# Shaping a minibinder to the surface of MoaD

A methionine sits just behind two prolines in the C-terminal tail of MoaD, offering a flexible, oily side chain to a binder. Our target is this molybdopterin synthase subunit from Gammaproteobacteria, and we start from a helical minibinder of 86 residues. All structures and binding outcomes here are computer predictions, not measurements.

Target sequence: MKILFFARLKEQLGKEWVEIPDEDCPADVGALRQKLQLVVNAELAESLEDPNVFCAVNQKVVGEKHRLASSDEVAFFPPMTGG

Starting binder: SEQEEIEELVFFLKNLISNLISFYREHPFTMIKILEGMKGNKVDAFKQIIEAYKKGDDKKILELEDDIMDIMNAMVRYLFKNRKLQ

This is the structural model for those sequences.
């Protein structure tokens, strides 16, 4: 499973994506968000705690309960506000 | 409960609208181009979404769910197409 990060999240990661082994694919977006916080650097992990960081699966915006398959392409986007 | 599910949906939609507003603020011409290129031209729908969000009109936000999702998905497709430029 490939996970992309956009804008400042990509800068925090320092590369285009991370991969999760297919056998470790989380059940849903919420589980993926929690798993990523354990494997990325502290700055990105803190950003991922923000529920305003939204997710797209296969280029469609989804909520936290959206189920995942290991072949999915997942992306996280930062909130655009300075708030 | 059904009321809790509605409140969760409204919260989710408001977060998406906040992101649409921020994208529009930073890239106004791009946002207008996206909206005009959508089936049925979504400029008027986008104006209604912003107005409902500013008023806290949760009933109207729920009525606009499909338009909110369509516009968000169009923005995401644009971001994917143009990610090399980030």
């Amino acid at each position: 499973m490939k996970i992309l990060f956009f804008a400042r999240l990509k800068e925090q990661l320092g590369k285009e994506w991370v991969e999760i082994p297919d056998e470790d694919c989380p059940a849903d977006v919420g589980a993926l968000r929690q798993k990523l916080q354990l494997v990325v650097n502290a700055e990105l992990a803190e950003s991922l705690e923000d529920p305003n960081v939204f997710c797209a699966v296969n280029q469609k915006v989804v909520g936290e309960k959206h189920r995942l398959a290991s072949s999915d392409e997942v992306a996280f986007f930062p909130p655009m506000t300075g708030g | 409960s059904e009321q809790e599910e509605i409140e969760e949906l409204v919260f989710f939609l408001k977060n998406l609208i906040s992101n649409l507003i921020s994208f529009y603020r930073e890239h106004p011409f791009t946002m207008i181009k996206i909206l005009e290129g959508m089936k049925g031209n979504k400029v008027d729908a986008f104006k209604q979404i912003i107005e409902a969000y500013k008023k806290g009109d949760d009933k109207k936000i729920l009525e606009l769910e499909d338009d909110i999702m369509d516009i968000m998905n169009a923005m995401v497709r644009y971001l994917f197409k143009n990610r090399k430029l980030q």

Helices 1 and 4 of the binder lie against the target. Target residues are always labelled as such, and all others belong to the binder. Each trial applies several swaps to the running best, so no swap is judged in isolation.

## The target's tail and central face

In trial 1, the binder with R25L+E26S+M72A is a stronger predicted hit than the starting design. S26 hydrogen-bonds to the backbone of target M80, which E26 only grazed, while N19 gives up its bond to that backbone. A72 largely withdraws from target F54 and V61, and V76 trades target V61 for A56. Position 25 makes no lasting contact either way. Smaller side chains may let the helices settle differently. All three swaps carry forward.

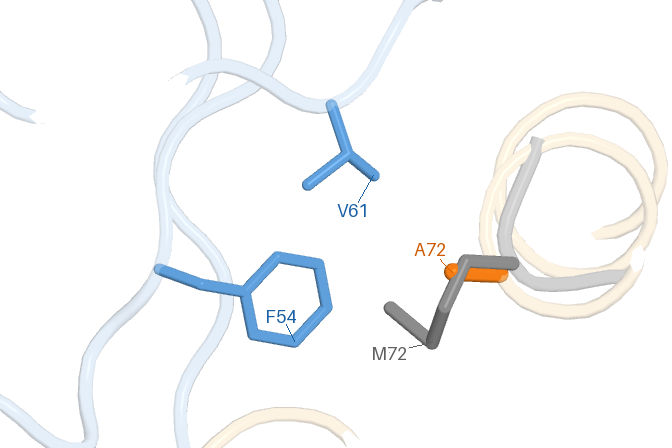
M72A beside target F54 and V61, with the old side chain gray, the new one orange and target residues blue. The close-ups each come from a single predicted structure, whose polar contacts are dashed; the text follows the consensus of the predictions, so the two can differ.

The F23M+N73D+L79M variant of trial 2 is predicted to bind worse. M23 still rests on target M80, D73 keeps the backbone bond to target V61 and adds K60, and M79 adds target M80. Contacts do not explain the decline, though flexible methionines may cost more to hold in place.

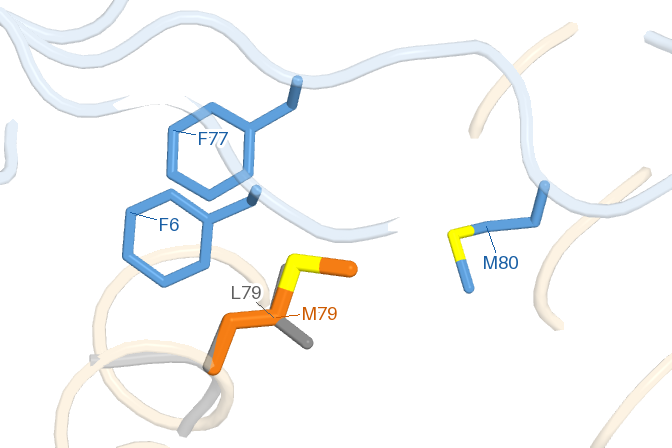
L79M with target F6, F77 and M80.

Trial 3, H27F+T30I, improves predicted binding. Loop residue 27 only brushes target M80 before and after, and position 30 in helix 2 has no stable target contact. S26 picks up target T81 as S22 leaves M80. The contacts offer little explanation, so the hydrophobic replacements may act through the binder's own fold. Both join the running best.

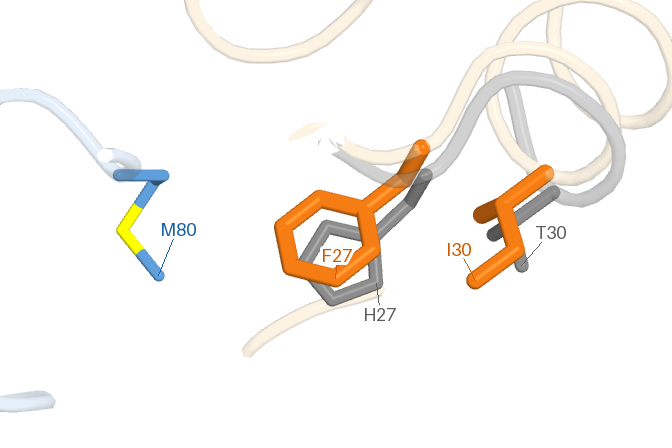
H27F and T30I, shown with target M80.

## The binder's phenylalanines

For F12I+N19H+F23N in trial 4, the computed verdict is strongly unfavorable. F12 spreads over target V61, V62 and G63, a loop that I12 fails to hold. H19 trades a backbone hydrogen bond to target N52 for one to P78, and N23 nearly loses target M80. Losing both aromatic rings plausibly weakens the grip along helix 1.

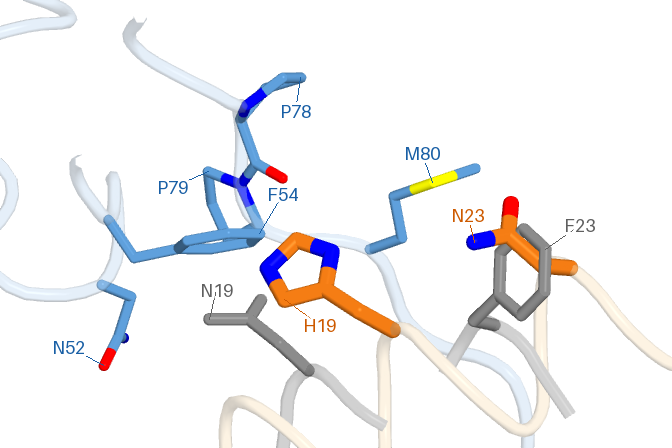
N19H and F23N with target N52, F54, P78, P79 and M80.

The F11L+F80Q variant of trial 5 is dropped, with weaker predicted binding. L11 loses the contact F11 makes with target P51. Q80 keeps target F6 and F77 but lets go of Q59 and A75. A polar amide is probably a poor substitute for a ring on this largely hydrophobic patch.

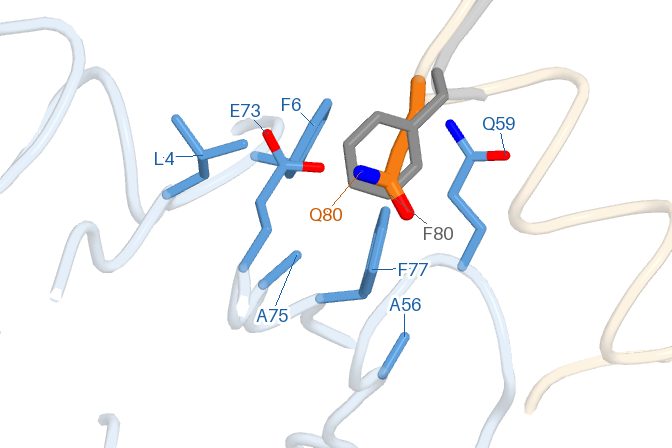
F80Q among target L4, F6, A56, Q59, E73, A75 and F77.

Following F23M+F27Y+L79E in trial 6, the target is expected to be bound less well than by the running best. M23 and Y27 meet target M80 much as their predecessors do. E79 loses that methionine and puts a charge against target F6 and F77, where shedding water is likely costly.

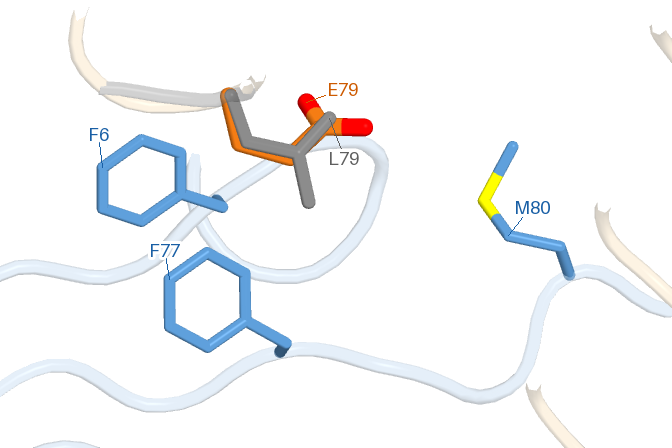
L79E with target F6, F77 and M80.

## Helix 4 and the target's strands

In trial 7, the binder with V76I+R83K is a weaker predicted hit. The larger I76 exchanges target A56 for V61. R83 lies against target F6 and forms a salt bridge with target E16, whereas K83 holds neither. Positive charge alone seems not to reproduce arginine's reach and flat end group.

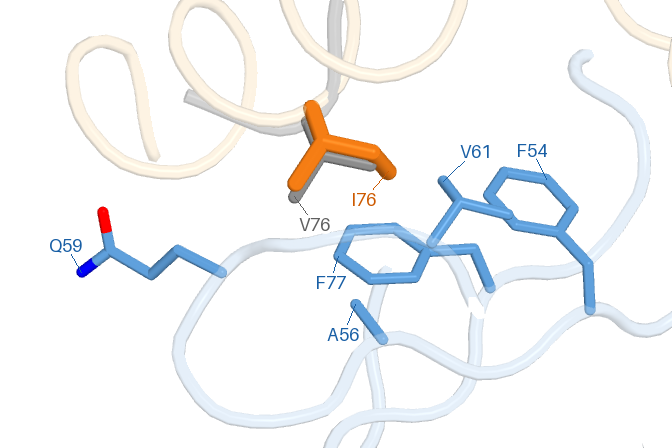
V76I with target F54, A56, Q59, V61 and F77.

The F12Y+V76N+R83T variant of trial 8 is predicted to bind far worse. No reliable bound arrangement emerges, so its contacts cannot be read. V76 normally nestles among target F54, A56, Q59 and F77, a mostly nonpolar setting that may reject asparagine, but the other swaps also alter contact residues.

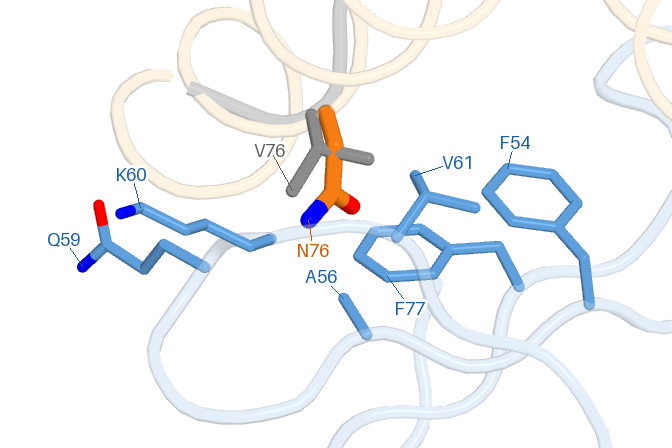
V76N, overlaid on the earlier design's pose, with target F54, A56, Q59, K60, V61 and F77.

Trial 9, F23Y+R83M, sharply impairs predicted binding. Y23 retains target M80, but M83 loses both target F6 and the salt bridge to E16. Nearby L79 also releases target F6 and M80, suggesting that this end of helix 4 loosens.

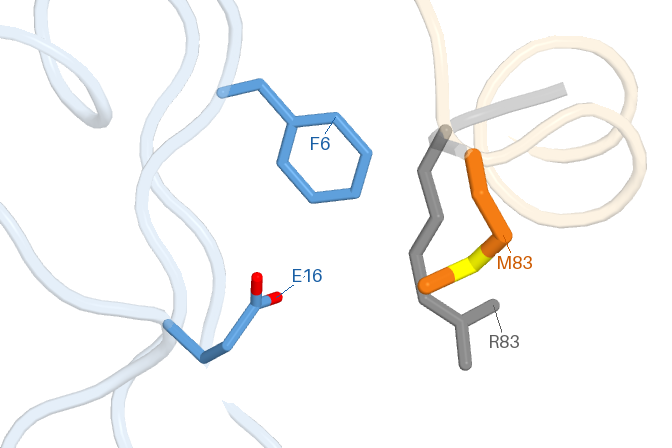
R83M with target F6 and E16.

For N19I+R83S in trial 10, the computed verdict is heavily unfavorable. I19 keeps target F54 but loses P79, and its side chain cannot hydrogen-bond to the backbone of target N52. S83 still touches target F6, without the salt bridge. Each helix thus loses a polar link that may help position it.

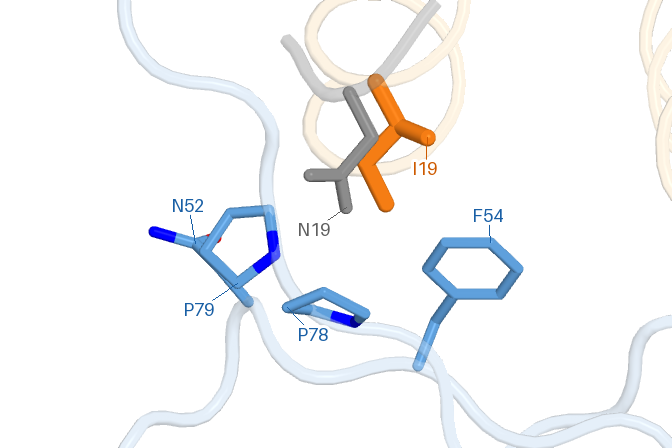
N19I with target N52, F54, P78 and P79.

The N73W+V76N+Q86N variant of trial 11 is discarded, with much poorer predicted binding. Its placement on the target is too uncertain to interpret. In the running best, N73 bonds to the backbone of target V61 and Q86 merely skims target K10. V76N is shared with trial 8, which casts suspicion on it, although bulky W73 could also interfere.

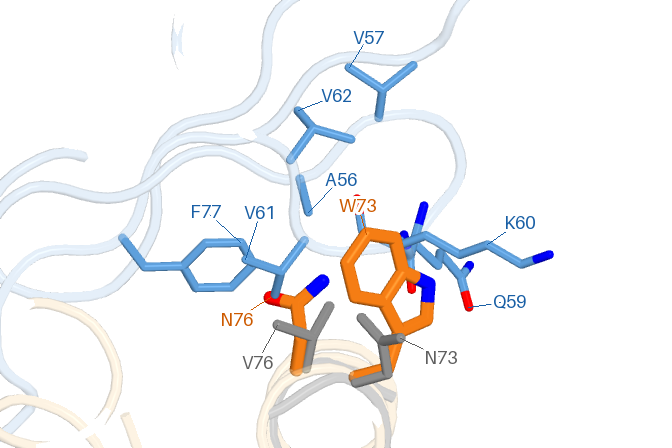
N73W and V76N, overlaid on the earlier design's pose, with target A56, V57, Q59, K60, V61, V62 and F77.

Following F23Y+M69F+F80W in trial 12, modelled binding falls below that of the running best. Y23 stays on target M80, while F69 only grazes target V61, which M69 packs against. W80 reaches target A56, E73 and V74 but leaves F77. A broader footprint need not mean a better fit.

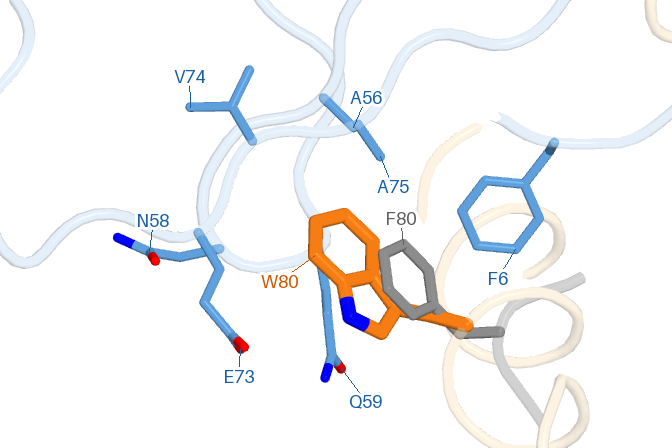
F80W among target F6, A56, N58, Q59, E73, V74 and A75.

## Helix 1 and the target's loops

In trial 13, the binder with N15L+F23I is a weaker predicted hit. N15 only brushes target P51 and N52, whereas L15 packs against that proline. I23 keeps target M80. However, F11 loses target P51, L16 loses target F54 and S26 loses target T81, so the new contact may come at the expense of the helix's overall seating.

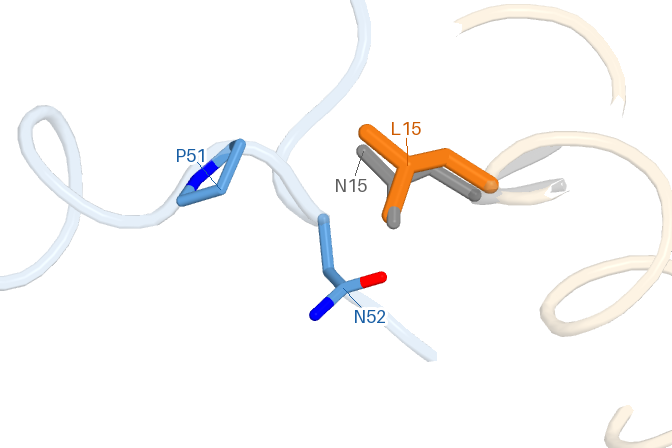
N15L with target P51 and N52.

The E8P+L16I variant of trial 14 is predicted to bind worse. P8 gives up the salt bridge to target K65, and proline may also distort the helix. I16, branched closer to the backbone than leucine, holds target V61 but no longer reaches F54.

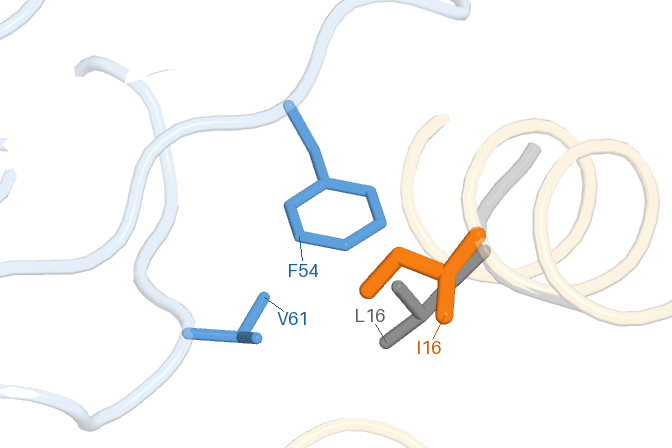
L16I with target F54 and V61.

Trial 15, F11N+S26L+R83M, greatly reduces predicted binding. N11 loses target P51, and L26 lies on target M80 where serine met T81. M83 retains target F6 this time but cannot form the salt bridge. Lost contacts at both edges of the site probably outweigh the new packing on the tail.

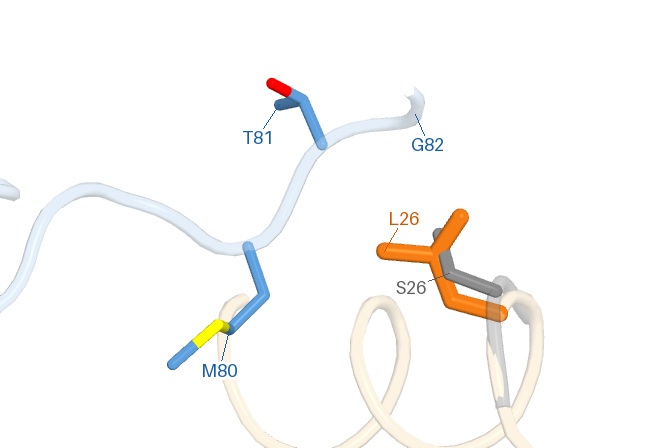
S26L with target M80, T81 and G82.

## Around target F6 and F77

For F23W+L79H in trial 16, the computed verdict is very unfavorable. W23 keeps target M80 and extends to F54, while M75 loses that same target ring, perhaps through crowding. H79 stays on target F6 and F77 but loses M80, and its polar ring may suit this greasy spot less than leucine does.

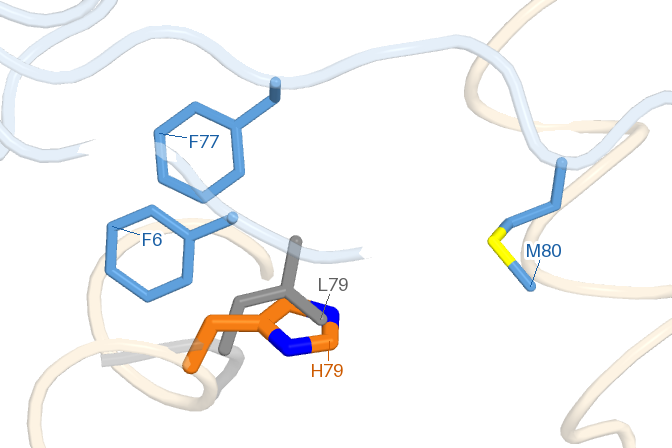
L79H with target F6, F77 and M80.

The S26Q+F80Y variant of trial 17 is set aside, with weaker predicted binding. Both residues keep their packing and add hydrogen bonds, Q26 to the backbone of target M80 and Y80 to target E73. Meanwhile N19 loses target P79 and V76 shifts from target F54 to V61. The new bonds may not repay that disturbance.

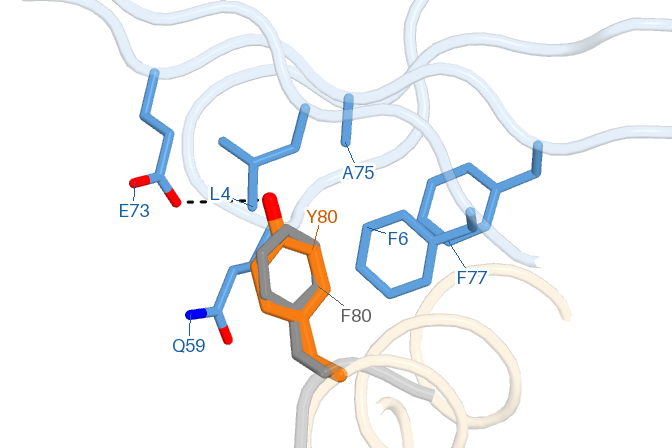
F80Y among target L4, F6, Q59, E73, A75 and F77.

Following F12V+N19A+L79H in trial 18, the target is expected to be bound far less well. V12 loses the loop around target V62. A19 keeps target F54 but neither P79 nor the bond to N52, and H79 again loses target M80. The smaller side chains on helix 1 appear unable to span the gap.

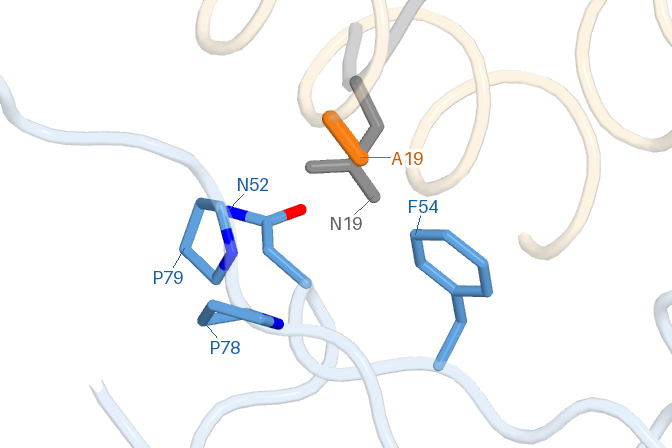
N19A with target N52, F54, P78 and P79.

## What the target wants

The overall best is the design from trial 3, carrying R25L+E26S+H27F+T30I+M72A. Its predicted binding is far better than that of the start, and its interface is modelled with confidence.

Final binder: SEQEEIEELVFFLKNLISNLISFYLSFPFIMIKILEGMKGNKVDAFKQIIEAYKKGDDKKILELEDDIMDIANAMVRYLFKNRKLQ

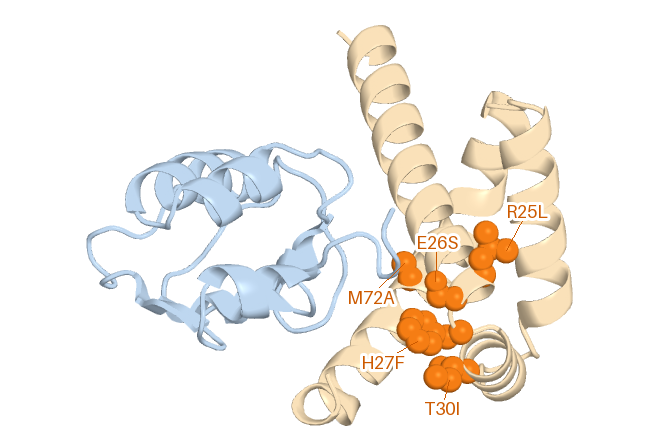
The final complex, with the target pale blue, the binder pale orange and side chains that differ from the start as orange spheres.

Because swaps came in groups, preferences at single positions remain inferences. On helix 4, the predictions favor nonpolar side chains of the right size: V76 between target F54 and F77, L79 and F80 against target F6 and F77, M75 on target F54, and M69 on target V61. On helix 1, they favor F11 on target P51, F12 across target V61 to G63, L16 on target F54 and V61, and F23 on target M80.

Polar links frame this packing. N19 and N73 bond to the backbones of target N52 and V61, while E8 and R83 pair with target K65 and E16. Small residues at 26 and 72 and hydrophobic ones at 25, 27 and 30 accompany the gains.

The predictions argue against replacing F12, N19 or R83, and against polar side chains at 76, 79 or 80. They also give no reason to add bulk or hydrogen bonds at the cost of existing packing.